Designing a minibinder against a YcfA family protein

Target, a YcfA family protein from candidate-phylum bacteria: MPKIPTLKSREVEHILERAGFVFIRQKGSHRMYIQGMRAVVLPWHTKDLRKGTLSNIIARSGLSVEEFLNLR

Starting binder, 81 residues: SKKEMERQLGEEIEIAVDVLKDDKDPNYDKAMKFMVAQFKQYPKKITKKHLKKYFGDNPAFDIVMNRLIEEGHDLDEEEEQ

Computed backbone of the complex, before any changes:
């Protein structure tokens, strides 16, 4: 299984956009992106995303870890 | 966990509802399509009570209800107790 690297919010945003997600709204420090019936909420800050947070984002995106990282 | 996933969906719905408060929002249609798709995934358990849980007194409640009815969704499928 591929390891999940350390990523920042802007890097994840680029991956989501390449996967076809579109930015919808920022509420506080959270940005929401939608692709069809899937949504991802991305914490927006300059620090590295927590491993658990990133794992949940990948799961909500509907992509495998490999597919997600290939869009990097 | 399942509780964490339910909390995340609740946040997604809450943010989408904020978009739906303003029919001039450029993302209004995307937020509406997202909301409709969520309720289509649960065709046998969507009720007016479920919708009210997420919308509360939000003025977008009637808009989403009307769109679901237009899509042919039966909002009164809840089992009577």
């Amino acid at each position: 299984m591929p390891k999940i690297p350390t990523l920042k919010s802007r890097e994840v945003e680029h991956i989501l956009e390449r996967a076809g997600f579109v930015f919808i709204r920022q509420k506080g420090s959270h940005r929401m992106y939608i692709q069809g019936m899937r949504a991802v909420v991305l914490p927006w800050h300059t620090k590295d995303l927590r491993k658990g947070t990133l794992s949940n984002i990948i799961a909500r995106s509907g992509l495998s870890v490999e597919e997600f990282l290939n869009l990097r | 966990s399942k509780k964490e996933m339910e909390r995340q969906l609740g946040e997604e719905i809450e943010i989408a509802v904020d978009v739906l408060k303003d029919d001039k929002d450029p993302n209004y249609d995307k937020a509406m399509k997202f909301m409709v798709a969520q309720f289509k995934q649960y065709p046998k358990k969507i009720t007016k009570k479920h919708l009210k849980k997420y919308f509360g007194d939000n003025p977008a409640f009637d808009i989403v209800m009307n769109r679901l009815i237009e899509e042919g969704h039966d909002l009164d499928e809840e089992e009577e107790q």

The target site lies mostly on strands, with a hydrophobic patch (Val22, Ile24, Met32, Ile34, Ala39 and the loop residue Met37) and the basic residues Arg25, Lys27 and Arg60. The binder meets it mainly through helices 1 and 2 and the loop between them. All structures and binding changes here are computational predictions, not experimental observations. Each trial modifies the working design, the best so far.

Q: What do L9I, E12L and V19I in helix 1 do with F34Y in helix 2?

A: They are predicted to be very harmful and are dropped. Binder Leu12 gains hydrophobic contacts but loses glutamate's salt bridge to target Arg60, while Tyr34 loses target Ile34, Met37 and Arg38. Hydrogen bonds from binder Glu11 and Gln38 also disappear. No single substitution can be blamed.

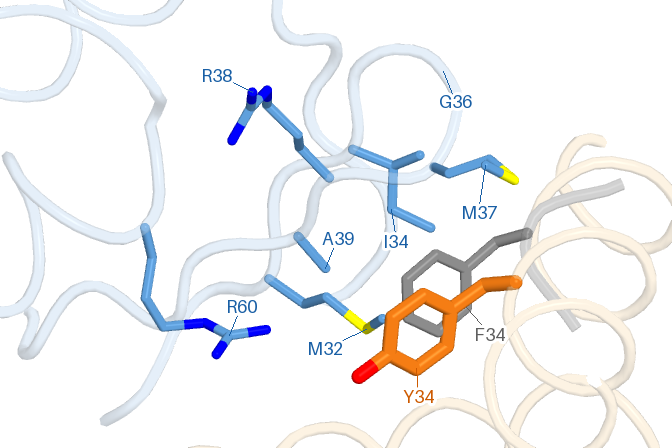
F34Y near target Met32, Ile34, Met37 and Ala39, with the old side chain gray, the new orange and target residues blue. These views use one predicted model apiece and draw its polar contacts as dashes; the description keeps to bonds found in a majority of the models.

Q: How does I15A in helix 1 fare?

A: It is predicted to be very harmful. Binder Ile15 rests against target Arg25, Lys27 and Met32; with alanine, the binder cannot be placed reliably. The larger side chain probably anchors this helix, and it stays.

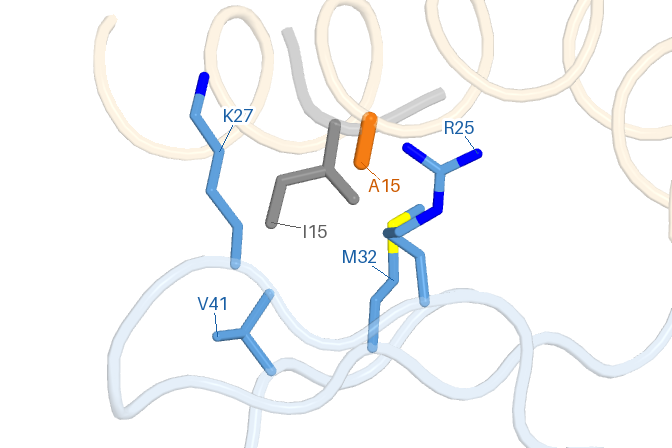
I15A overlaid on the earlier pose, beside target Arg25, Lys27 and Met32.

Q: What about K30W in helix 2?

A: This is predicted to be harmful and is discarded. Binder Lys30 touches target Val22 and Ile24; tryptophan leaves Val22 and reaches Met32, Ile34, Ala39 and the Gly36 backbone. Binder Phe34 meanwhile loses target Met32 and Ile34, suggesting that the rings compete for one surface.

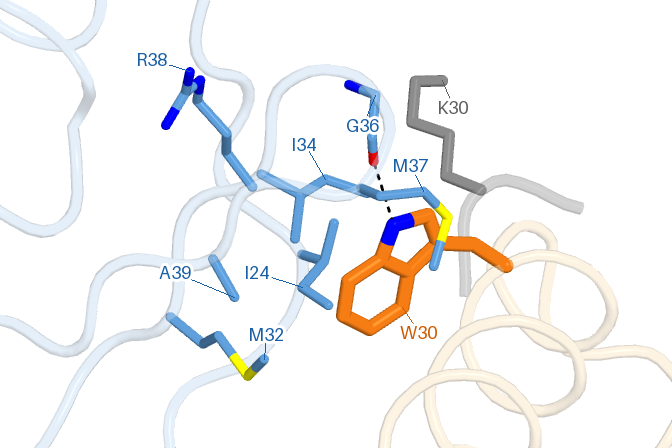
K30W with target Ile24, Met32, Ile34 and Gly36.

Q: What follows from A37Y in helix 2?

A: It is predicted to be harmless, with no clear gain, so alanine stays. Both side chains touch only target Met37; the ring finds no new partner.

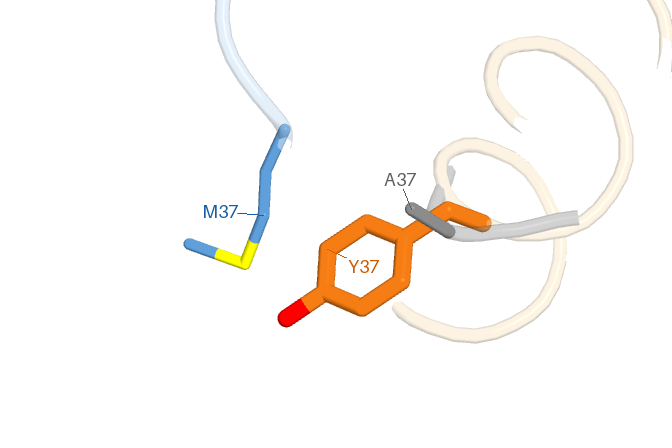
A37Y beside target Met37.

Q: How does K30I fare?

A: It is predicted to be helpful and enters the working design. Binder Ile30 keeps target Ile24 and exchanges Val22 for Ile34. A compact hydrophobic side chain plausibly suits this patch better than charged lysine or bulky tryptophan.

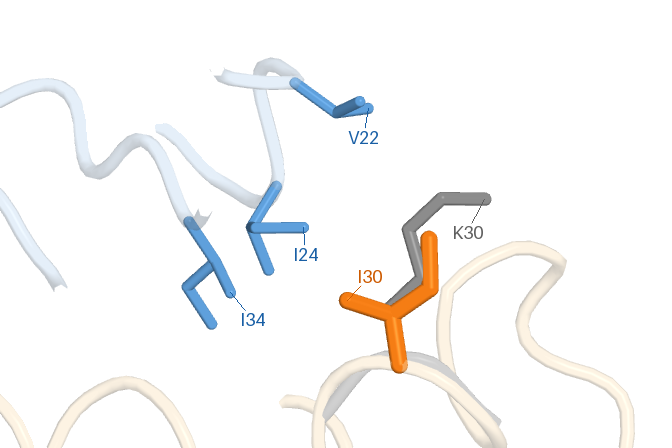
K30I with target Val22, Ile24 and Ile34.

Q: What does F34W do, one helical turn along?

A: Predicted to be helpful, it is kept. Binder Trp34 retains phenylalanine's contacts with target Met32, Ile34, Met37, Arg38 and Ala39, and adds a hydrogen bond to the Met37 backbone. The indole NH, which phenylalanine lacks, may explain the gain. Binder Asp18 also switches its salt bridge from target Arg25 to Lys27.

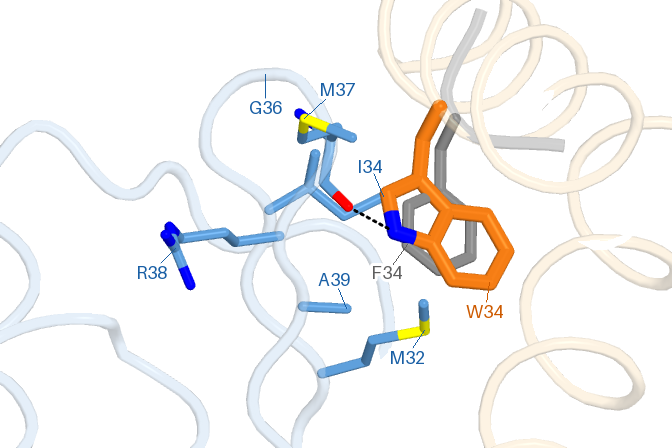
F34W with target Met32, Ile34, Met37 and Ala39.

Q: What about E11Y, A16G and V19I in helix 1, plus D25E in the loop?

A: The set is predicted to be very harmful and is dropped. At binder position 11, a hydrogen bond to target His30 gives way to one with the Lys27 backbone. Binder Gly16 loses a faint touch on target Met32, while Ile19 and Glu25 keep target Arg25. The contacts hardly explain the large loss; glycine may destabilize the helix.

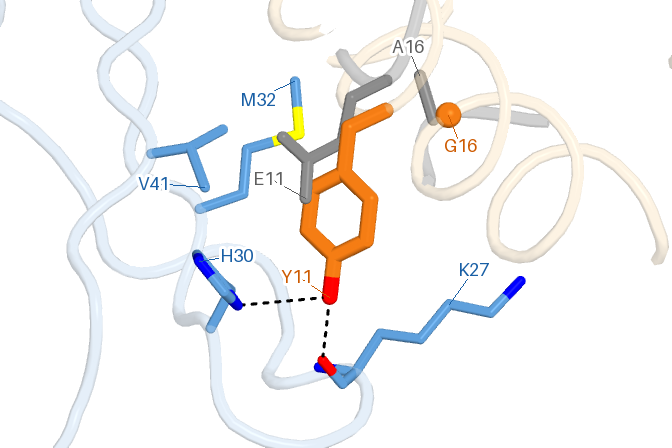
E11Y and A16G with target Lys27, His30 and Met32.

Q: What does E79D do near the binder's C terminus?

A: It is predicted to be neutral and is not adopted. Neither acidic side chain makes lasting contact with the target.

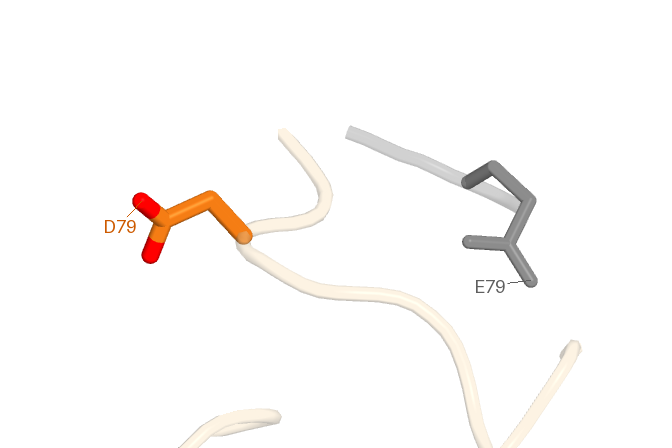
E79D with the old binder overlaid on the new pose and no target residue nearby.

Q: How do Q8R and E12H in helix 1 fare with A37R and Q38Y in helix 2?

A: Together they are predicted to be harmful, and none is kept. Binder His12 hydrogen-bonds to target Arg60 and the Ala39 and Val41 backbones, but the salt bridge is gone. Binder Tyr38 loses glutamine's bond to the target Met37 backbone, while both arginines keep their predecessors' partners. The losses may outweigh the added contacts.

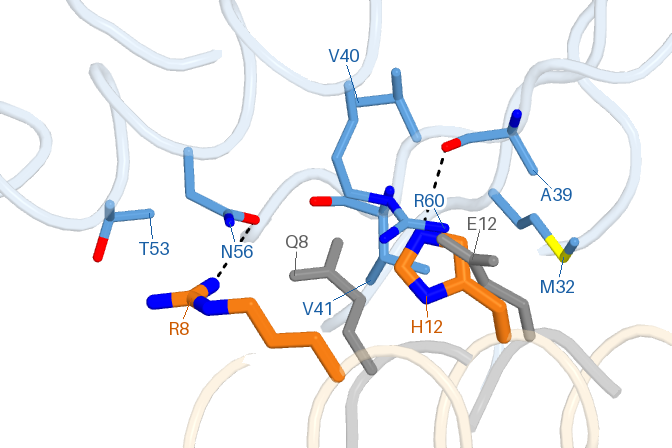
E12H and Q8R with target Ala39, Val41, Asn56 and Arg60.

Q: What does A16V do in helix 1?

A: It is predicted to be harmless but no improvement, so it is set aside. Valine sits against target Met32, which alanine only grazes. Possibly offsetting this, binder Asp18 loses its salt bridge to target Lys27, and binder Trp34 loses target Arg38.

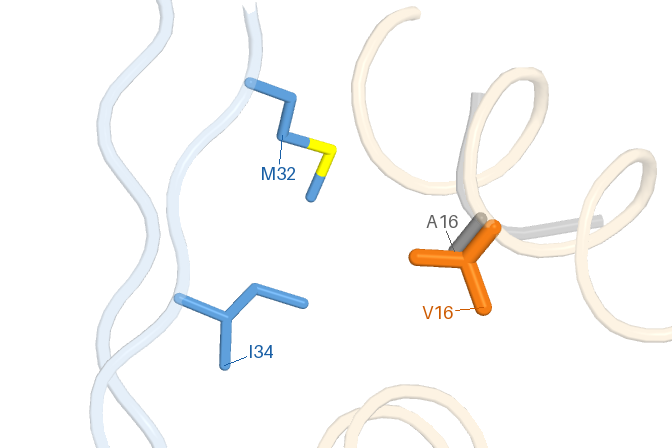
A16V beside target Met32 and Ile34.

Q: What if A16V comes with I46Q in helix 3, and E71L and D74N in helix 4?

A: This combination is predicted to be helpful, and all four join the working design. Binder Val16 again meets target Met32, while the others have no stable target contact. Since A16V alone is neutral, they presumably contribute, but the contacts do not show how.

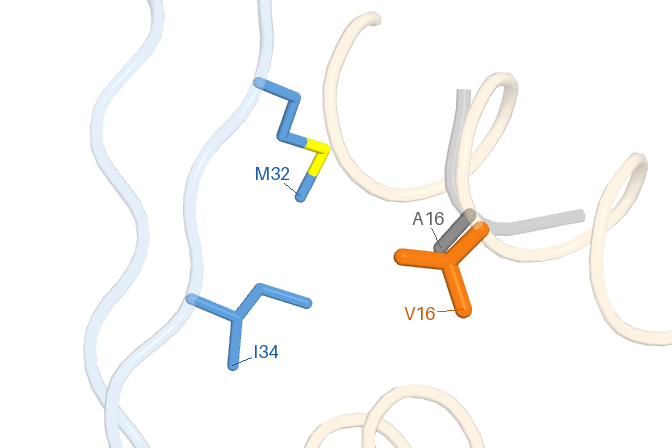
A16V in the combined variant, beside target Met32 and Ile34.

Q: What about E11K and I15F with the loop substitutions P26K and E79D?

A: They are predicted to be harmful and are discarded. Binder Phe15 adds target His30 and Val41 to isoleucine's contacts, but Lys11 loses His30, and binder Glu14 loses its salt bridge to target Lys27. Added positive charge may suit this basic site poorly.

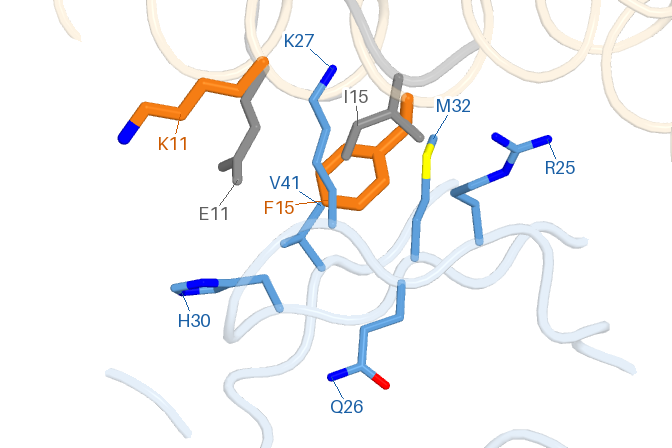
I15F and E11K with target Lys27, His30, Met32 and Val41.

Q: How does N27I in the loop fare?

A: It is predicted to be harmful, so asparagine stays. Binder Asn27 hydrogen-bonds to the backbone of target Phe23 and Ile24. Isoleucine still touches Ile24, but its side chain cannot make those bonds, the likely cost. Binder Ile30 also slips off target Ile24.

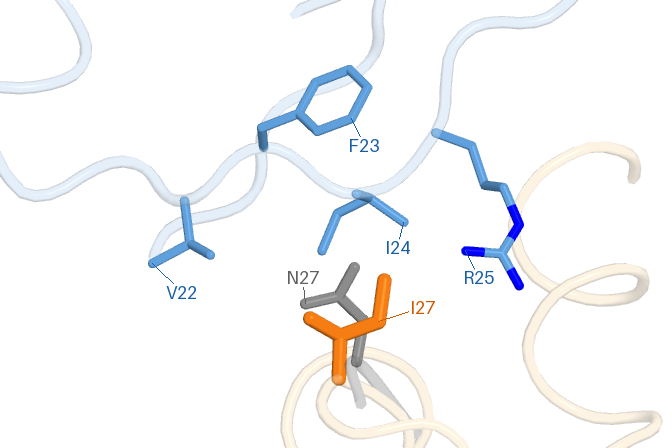
N27I beside target Phe23 and Ile24.

Q: What does P26K do alone?

A: Predicted to be harmful, it is dropped. Neither residue holds a target contact, so the interface offers no explanation. Proline may shape the loop between binder Asp25 and Asn27.

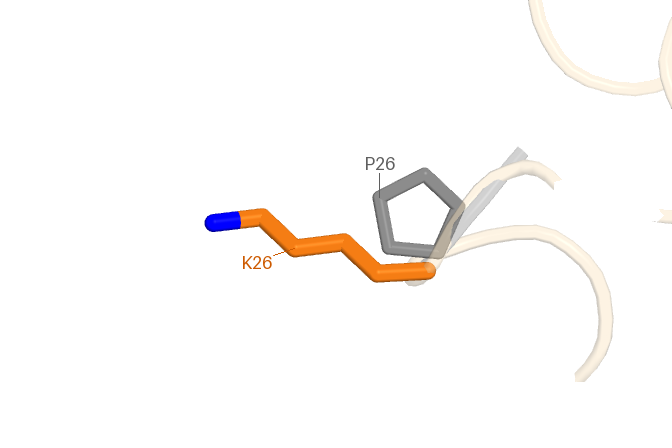
P26K, with no target residue close enough to draw.

Q: What follows from E11I, E12Q and V19T in helix 1, plus N27H?

A: The set is predicted to be very harmful and is not kept. Binder Ile11 loses target His30, Gln12 loses the salt bridge to target Arg60, and Thr19 moves from target Arg25 to Ile24. Binder His27 keeps the backbone bond to target Phe23 but not Ile24, and binder Glu14 loses target Lys27. Weaker polar anchoring is a plausible cause.

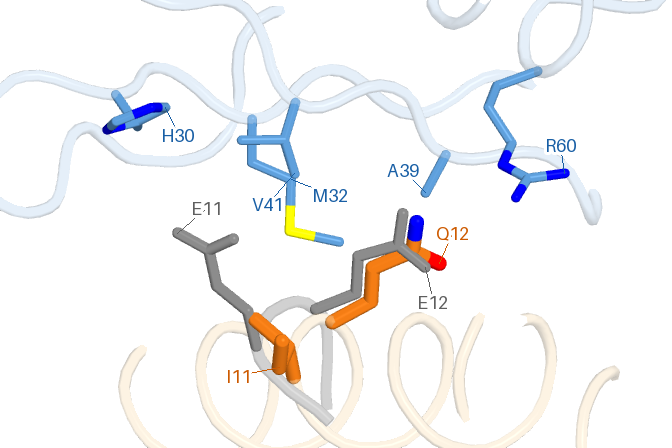
E12Q and E11I with target His30, Met32 and Arg60.

Q: How do Q8V, E14R, N27Q and Q38F fare together?

A: They are predicted to be very harmful and are dropped. Binder Val8 loses the hydrogen bond to target Asn56, and Arg14 the salt bridge to target Lys27. Binder Gln27 and Phe38 give up backbone bonds to target Ile24 and Met37, respectively. The trial cannot separate these costs.

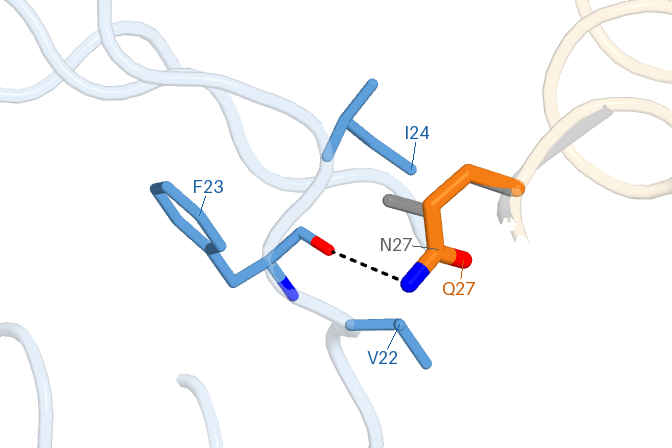
N27Q with target Val22, Phe23 and Ile24.

The best design carries A16V, K30I, F34W, I46Q, E71L and D74N. It is predicted to bind far better than the start, with a confidently modelled interface.

Final binder: SKKEMERQLGEEIEIVVDVLKDDKDPNYDIAMKWMVAQFKQYPKKQTKKHLKKYFGDNPAFDIVMNRLIELGHNLDEEEEQ

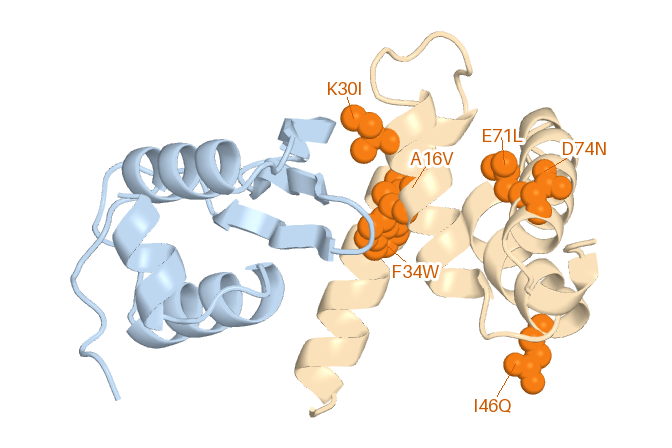
The final complex, with the target pale blue, the binder pale orange and substituted side chains as orange spheres.

The predictions favor a hydrophobic center with well-matched side chains: binder Ile15 against target Arg25, Lys27 and Met32, compact Ile30 against target Val22, Ile24 and Ile34, and Trp34 against target Ile34, Met37 and Ala39, with a hydrogen bond to the Met37 backbone.

Around it, they favor binder Asn27 bonding to the target's backbone, with Pro26 beside it. They also appear to favor acidic binder residues at 11, 12, 14 and 25, facing target His30, Arg60, Lys27 and Arg25, and glutamines at 8 and 38, although these positions change only in groups and 25 is always acidic. They disfavor alanine at binder position 15, tryptophan at 30, and combinations that add positive charge or trade salt bridges and backbone hydrogen bonds for extra hydrophobic contact.